# Side-chain edits in a minibinder against a HicB-like antitoxin

The target is the HicB-like antitoxin of toxin-antitoxin system domain-containing protein.

Target sequence: MTLNEYMELPYRMEVVPDKEEGGYAVMFPELPGCMTCGETLESAVSNAEDAKKEWILAALEEGQEIPMPDGLNDYSGQFKLRIPKSLHRQLSEQSKREGISMNQYCLYLLSRNDAIHSQG

Starting binder sequence: PSLPEMKKIVFKRIRELMAIRDDIKEAGRSGKMSKEEVNIARSEVLEDFITTRETLQILLKLAQ

The two are predicted to dock like this:
Amino acid sequence: MTLNEYMELPYRMEVVPDKEEGGYAVMFPELPGCMTCGETLESAVSNAEDAKKEWILAALEEGQEIPMPDGLNDYSGQFKLRIPKSLHRQLSEQSKREGISMNQYCLYLLSRNDAIHSQG
Amino acid sequence: PSLPEMKKIVFKRIRELMAIRDDIKEAGRSGKMSKEEVNIARSEVLEDFITTRETLQILLKLAQ
Repeated sequence: MTLNEYMELPYRMEVVPDKEEGGYAVMFPELPGCMTCGETLESAVSNAEDAKKEWILAALEEGQEIPMPDGLNDYSGQFKLRIPKSLHRQLSEQSKREGISMNQYCLYLLSRNDAIHSQG
Repeated sequence: PSLPEMKKIVFKRIRELMAIRDDIKEAGRSGKMSKEEVNIARSEVLEDFITTRETLQILLKLAQ
């Protein structure tokens, strides 16, 4: 793959504000060591795109393997989960109380707990 | 050091590594460093970025 093809891939970007000194750190967790910062969000994101380009270019020149973004091509967004009948009843009852589908309620719970775990 | 002080040190380190990375790029562009010297120096800075990010991730998790 070429530099331009890699630059179009959906690598995840993490942004961490520096609450003490101002500014932002930006990193691509799927590209180890690809980090930068900037004084404004706009400059930090611009610096991040430059850092990504240079990271990929250096890896290509050295013949290093470049990781693919975590699996959007390999994931449908669906999977099957078997749960105890009592948990199924509890999720059904709680989702009705919230006025949403059981699927939507499970998505909320999974997203909330995953965000706490991944909180940056 | 306190958690806020440790985060401050990490952000300072990120800015220091950015400056070093820029200096290496300029030295390569101007011919003051050979391509091989640039590659070695870039690899060392990359390892420092990796370690710095790992530290930042730990500090962010401790702040939860």

All structures and binding effects here are computed predictions, not experimental measurements.

## Step 1: Phe49 to Leu

The binder bearing Phe49 to Leu is predicted to engage the target less tightly than its parent, the best design so far, which here is the starting sequence. Phe49, on the binder's second helix, rests against target Gly33 and Met35. The Leu variant cannot be placed reliably, so its contacts are unknown. A flat ring can lie close to the exposed backbone of a glycine, and the smaller, branched Leu may cover that surface poorly. Phe49 stays.

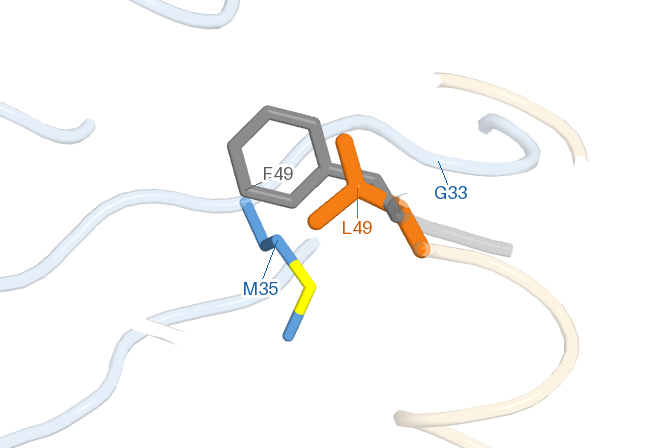
Phe49 to Leu, with the old side chain in gray, the new one in orange, and target Gly33 and Met35 in blue. The close-ups each come from a single predicted structure, whose polar contacts are dashed; the text counts only contacts that most of the models share.

## Step 2: Asn39 to Arg

For predicted binding to the target, Asn39 to Arg is beneficial. From the binder's second helix, Asn39 only grazes target Glu62, whereas Arg39 settles against it. The longer side chain probably closes a gap, and its positive charge suits an acidic neighbor, although no salt bridge is modelled between them. This variant becomes the parent.

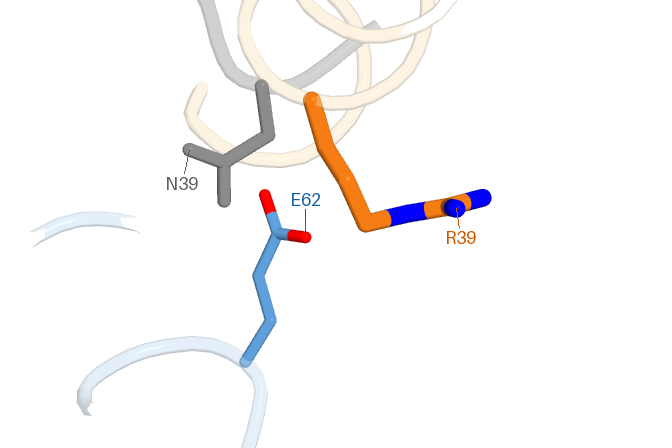
Asn39 to Arg beside target Glu62.

## Step 3: Arg21 to Ile

Taken alone, Arg21 to Ile is expected to leave binding far weaker than in the parent. Arg21, on the binder's first helix, forms hydrogen bonds with the backbone of target Met35 and with target Thr36. No dependable structure emerges for the variant, but the Ile side chain is short and cannot form either bond, which plausibly accounts for the loss. Arg21 is kept.

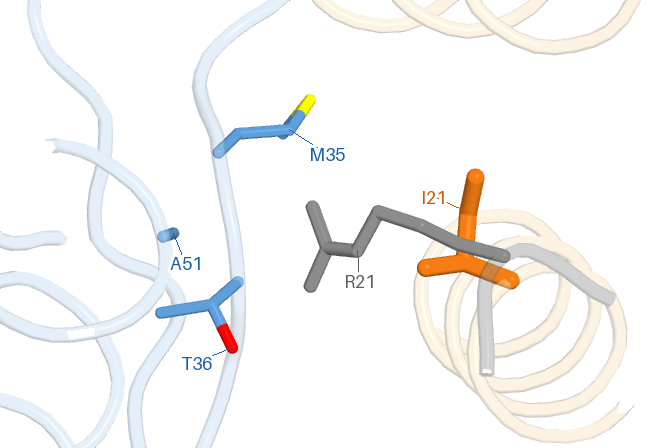
Arg21 to Ile with target Met35, Thr36 and Ala51.

## Step 4: Ile50 to Pro

With Ile50 to Pro, the binder is computed to hold the target far less tightly than the parent does. Ile50 lies against Pro32 and Gly33 in a target loop, while the placement of the Pro variant is uncertain. Proline lacks the backbone amide hydrogen that a helix relies on, so it may distort the binder's second helix and disturb neighboring contacts too. The edit is dropped.

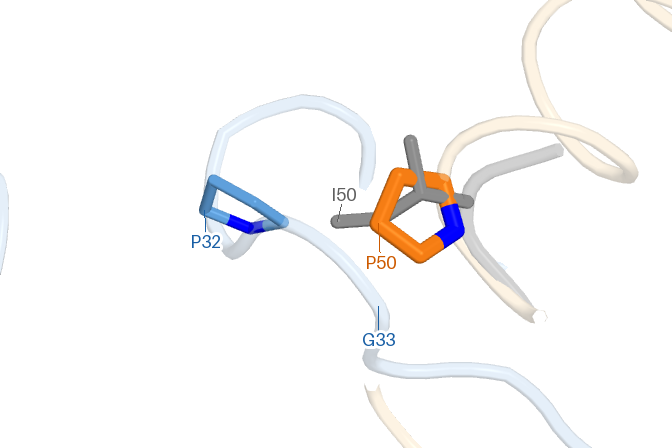
Ile50 to Pro next to target Pro32 and Gly33.

## Step 5: Phe11 to Tyr

For modelled binding, Phe11 to Tyr is strongly detrimental. Phe11, on the binder's first helix, sits among target Val16, Asp18 and Ala25. Tyr still touches the latter two and forms a hydrogen bond to the Val16 backbone. Elsewhere, binder Ile14 gains contact with target Thr36, but binder Arg15 loses its salt bridge to target Asp18.

Accommodating the hydroxyl may cost more than the new bond returns, since a polar group must shed water and find room when it enters an interface. Phe11 stays.

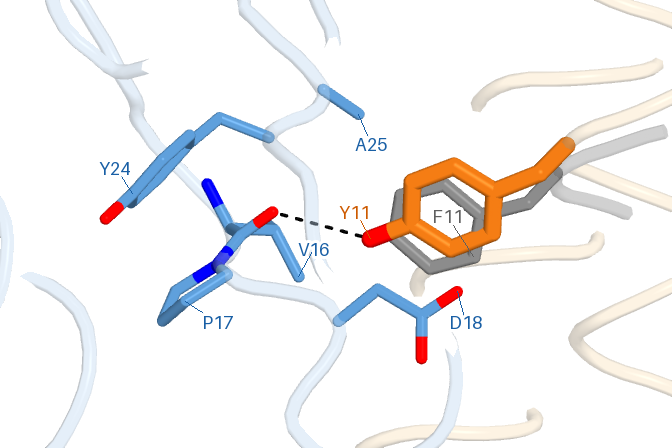
Phe11 to Tyr among target Val16, Pro17, Asp18, Tyr24 and Ala25.

## Step 6: Lys8 to Arg

On its own, the Lys8 to Arg variant is predicted to bind about as tightly as the parent. Lys8, early in the binder's first helix, touches target Glu21 and forms a salt bridge with it. Arg keeps the contact and the positive charge without the bridge, suggesting that this particular pairing contributes little. The parent is unchanged.

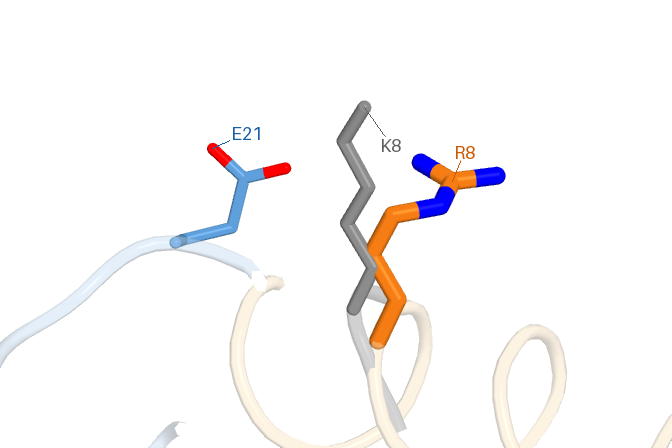
Lys8 to Arg beside target Glu21.

## Step 7: Gln57 to Ile

The binder carrying Gln57 to Ile is expected to engage the target about as tightly as the parent does. Gln57, on the binder's second helix, hydrogen-bonds to target Glu14, which Ile merely brushes. Binder Arg15 also loses contact with target Cys37. The hydrogen bond may be worth little because water can satisfy the same groups. Gln57 is retained.

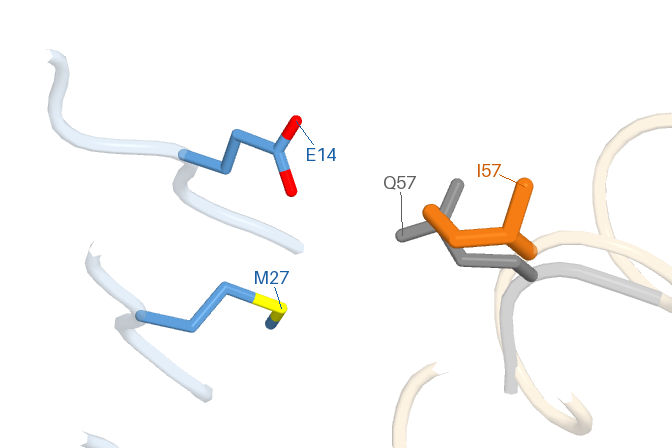
Gln57 to Ile with target Glu14 and Met27.

## Step 8: Ile14 to Leu

For computed affinity, Ile14 to Leu is detrimental. Ile14, on the binder's first helix, meets target Met35 and Cys37. Leu keeps both and also reaches target Ala25, so the contacts do not explain the decline. The two side chains are isomers, and the position of the branch may affect how comfortably each fits. Ile14 stays.

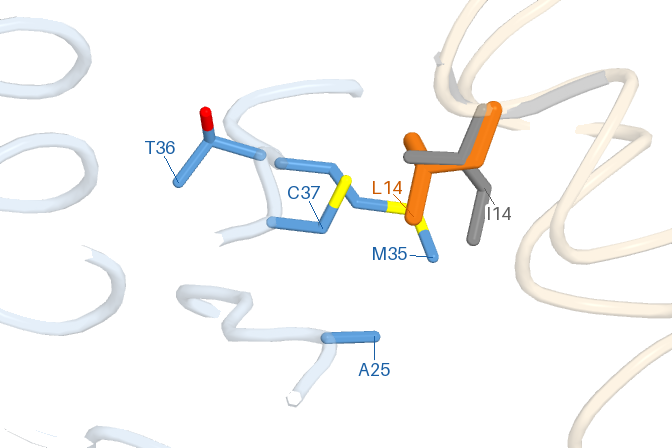
Ile14 to Leu among target Ala25, Met35, Thr36 and Cys37.

## Step 9: Phe49 to Ile

Taken alone, the Phe49 to Ile variant is modelled as binding less tightly than the parent. Ile still touches target Gly33 and Met35, but contacts shift along the binder's other helix. Binder Phe11 gains target Pro17 and binder Met18 gains target Met35, while binder Pro4 loses target Glu20, and binder Ile14 and Arg15 both lose target Cys37.

Since Leu also falls short here, hydrophobicity alone seems insufficient, and the broad aromatic face probably matters. Phe49 is kept.

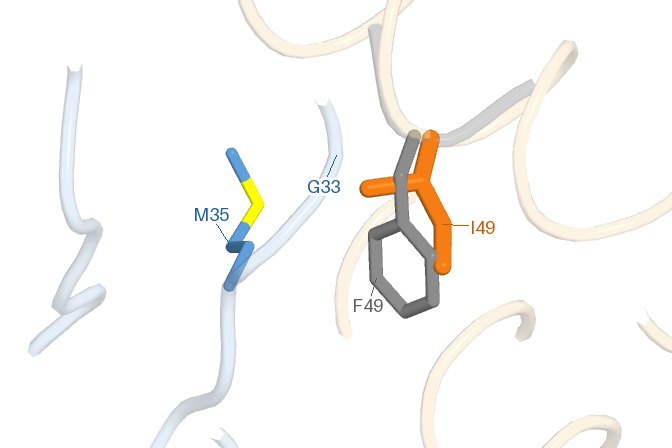
Phe49 to Ile against target Gly33 and Met35.

## Step 10: Met18 to Val

For binding to the target, Met18 to Val is predicted to be beneficial. From the binder's first helix, both side chains lie against Thr36 and Cys37 on a target strand. Binder Phe11 gains contact with target Pro17, while binder Pro4 and Ile14 part from target Glu20 and Cys37, respectively.

Val reaches the same partners with less bulk and fewer rotatable bonds to immobilize, which may explain the advantage. The new parent carries Val18 along with Arg39.

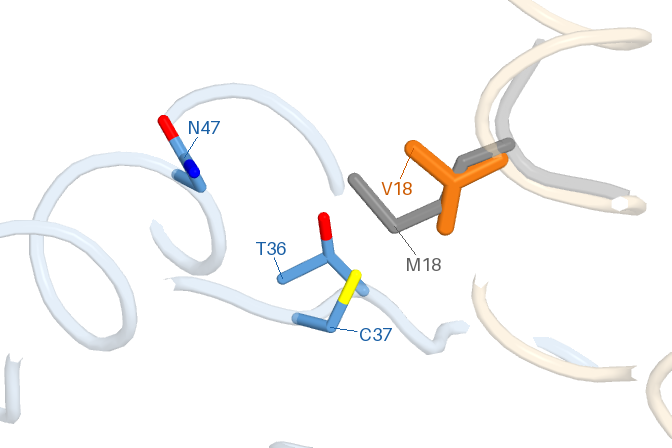
Met18 to Val with target Thr36, Cys37 and Asn47.

## Step 11: Val18 to His

The binder bearing Val18 to His is computed to engage the target less tightly than the parent does. Where Val simply rests on target Thr36 and Cys37, His hydrogen-bonds to Thr36 and touches target Cys37 and Asn47. Binder Ile14, Lys25 and Ile50 also gain contacts with target Cys37, Glu54 and Gly33, respectively. These additions do not account for a loss, but a larger, polar ring may sit awkwardly where Val fits. Val18 stays.

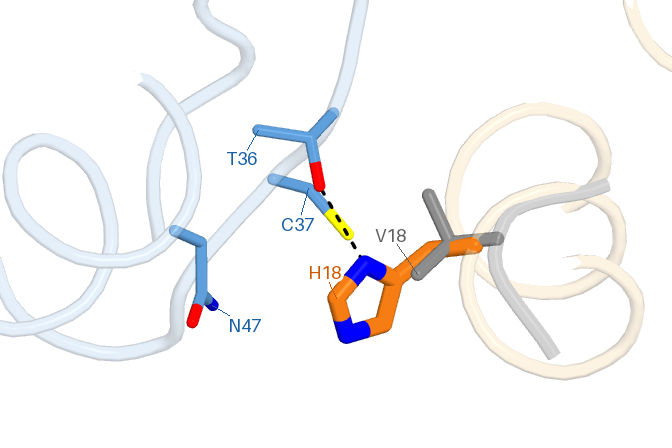
Val18 to His near target Thr36, Cys37 and Asn47.

## Step 12: Arg53 to Gln

For modelled affinity, Arg53 to Gln is beneficial. Arg53, on the binder's second helix, forms a salt bridge with target Glu14 and lies along target Met27, Pro29 and Met35. Of these, Gln keeps only Met35, but it hydrogen-bonds to the backbone of target Phe28 and Gly33. Nearby, binder Gln57 gains contact with target Met27, and binder Leu56 loses target Val16.

The Gln amide can both donate and accept hydrogen bonds, which likely suits this loop's backbone well enough to outweigh the salt bridge. Gln53 joins Val18 and Arg39 in the parent.

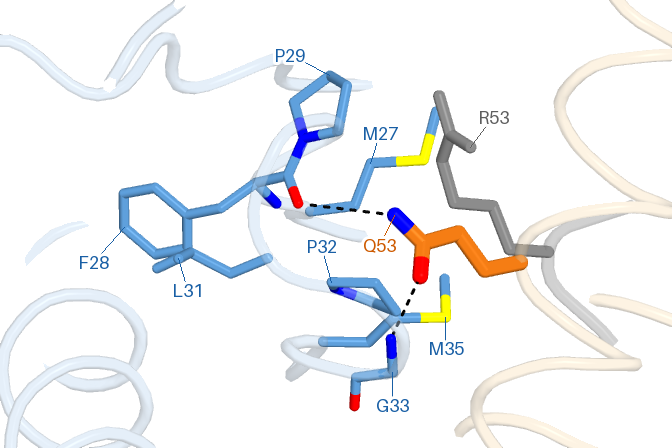
Arg53 to Gln among target Met27, Phe28, Pro29, Leu31, Pro32, Gly33 and Met35.

## Step 13: Lys8 to Arg

Applied alone to the updated parent, Lys8 to Arg is expected to leave binding about the same. Binder Lys8 now makes only glancing contact with target Glu21, and Arg forms a salt bridge with target Glu20 instead. Ion pairs with this acidic loop appear to come and go with little consequence. Lys8 is retained.

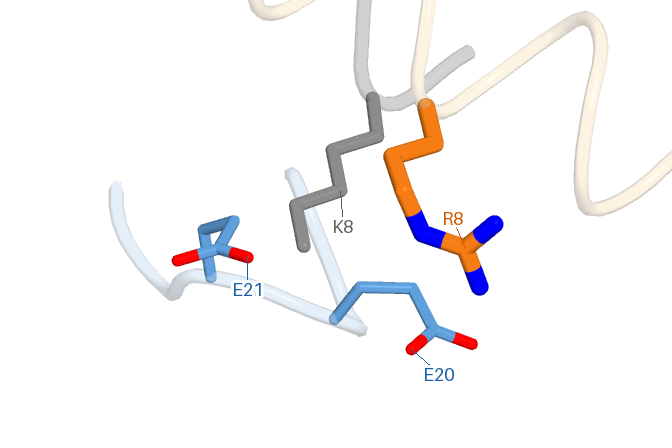
Lys8 to Arg with target Glu20 and Glu21.

## Step 14: Lys12 to Arg

With Lys12 to Arg, the binder is predicted to hold the target about as tightly as the parent does. Lys12, on the binder's first helix, has no consistent partner. Arg forms a salt bridge with target Glu21, which also gains a contact from binder Lys8 and a salt bridge from binder Arg15. The cost of displacing water and ordering flexible side chains may cancel these attractions. The edit is not carried forward.

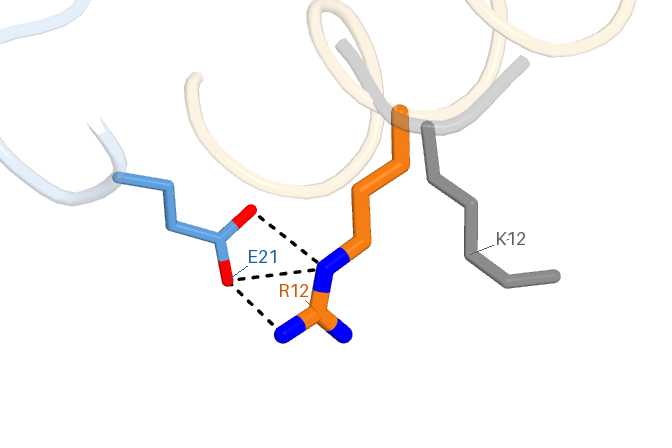
Lys12 to Arg beside target Glu21.

## Step 15: Arg42 to Lys

For computed binding, Arg42 to Lys is essentially neutral. Arg42, on the binder's second helix, leans on target Ala58 and forms salt bridges with target Glu61 and Glu62. Lys gives these up and only skims target Glu54, so the contacts alone would suggest a loss. Perhaps a positive charge near this acidic helix matters more than its exact partners. Arg42 stays.

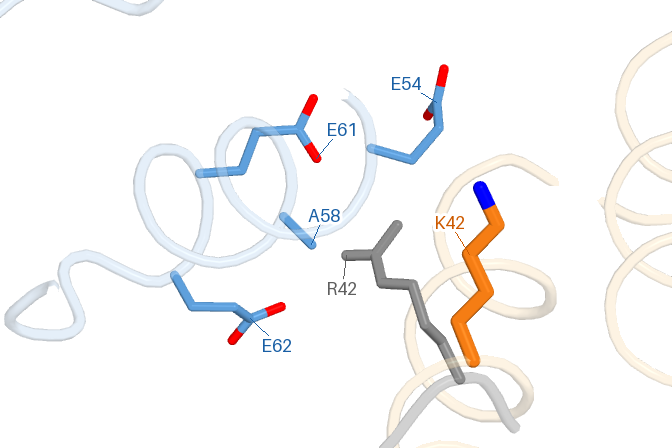
Arg42 to Lys with target Glu54, Ala58, Glu61 and Glu62.

## Step 16: Phe49 to Tyr

Taken alone, the Phe49 to Tyr variant is predicted to bind far less tightly than the parent. The ring still covers target Gly33 and Met35, but binder Leu46 loses the former and binder Gln53 the latter. New contacts from binder Ile14, Lys25 and Thr52 to target Cys37, Glu54 and Met35, respectively, do not compensate.

The hydroxyl makes no modelled hydrogen bond to the target and may crowd its neighbors. Together with the Leu and Ile results, this points to a site that prefers a nonpolar aromatic ring. Phe49 is kept.

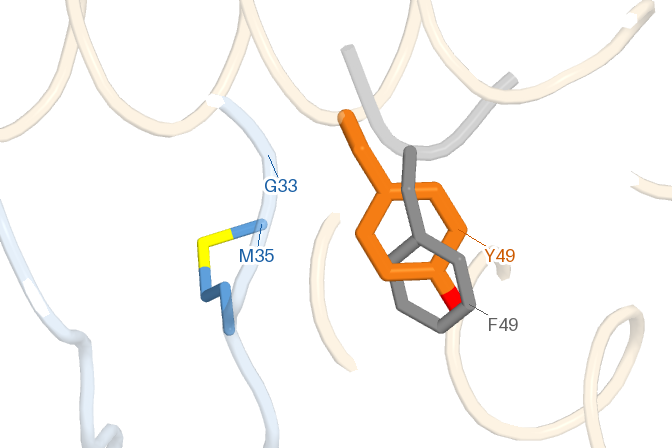
Phe49 to Tyr against target Gly33 and Met35.

## Step 17: Val18 to Tyr

The binder carrying Val18 to Tyr is expected to engage the target less tightly than the parent does. Tyr keeps the contact with target Cys37 but trades target Thr36 for Asn47, and binder Ile14 regains Cys37. As with His, the ring extends beyond the patch that Val covers, suggesting that a compact side chain fits best here. Val18 stays.

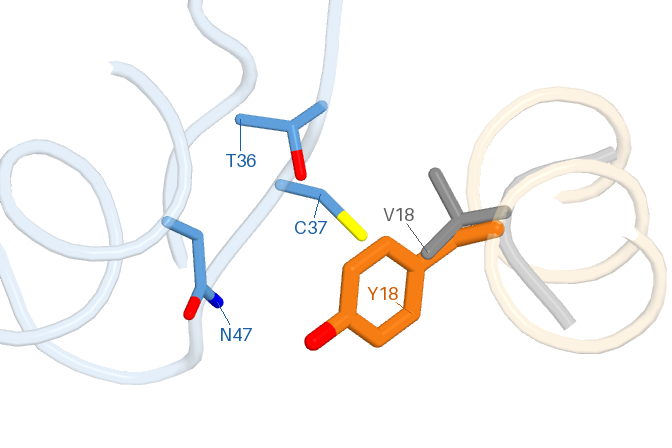
Val18 to Tyr near target Thr36, Cys37 and Asn47.

## The resulting design

The best design overall combines Met18 to Val, Asn39 to Arg and Arg53 to Gln. It is predicted to bind far better than the starting binder, and its interface is modelled with confidence.

Final binder sequence: PSLPEMKKIVFKRIRELVAIRDDIKEAGRSGKMSKEEVRIARSEVLEDFITTQETLQILLKLAQ

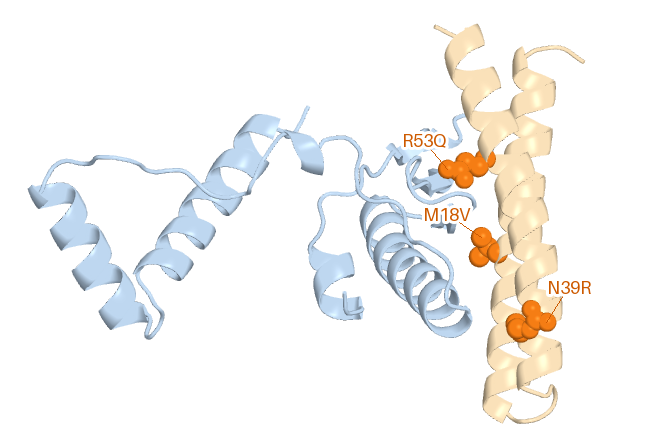
The whole final complex, with the target in pale blue, the binder in pale orange, and the changed side chains Val18, Arg39 and Gln53 as orange spheres.

## What this target wants from a binder

The predictions favor a closely fitted nonpolar core: binder Phe11 over target Val16, Pro17, Asp18 and Ala25, and binder Phe49 over target Gly33 and Met35. Around these rings, they favor binder Ile14 against target Met35, a compact Val18 against target Thr36 and Cys37, and binder Ile50 against target Pro32.

The polar side chains that seem most valuable reach the target's backbone, with binder Arg21 bonding to target Met35 and binder Gln53 to target Phe28 and Gly33. Beside the target's acidic helix, Arg is preferred to Asn at binder position 39, while Arg and Lys serve about equally at 42. Exchanging Lys for Arg at binder positions 8 or 12, or Gln for Ile at 57, makes little predicted difference.

On the binder, the predictions argue against a hydroxyl on either core Phe, Leu or Ile at 49, Leu at 14, bulky rings at 18, Ile at 21 and Pro within the helix at 50. Several disfavored variants gain contacts, so the shape and polarity of a side chain appear to be better guides here than how many residues it touches.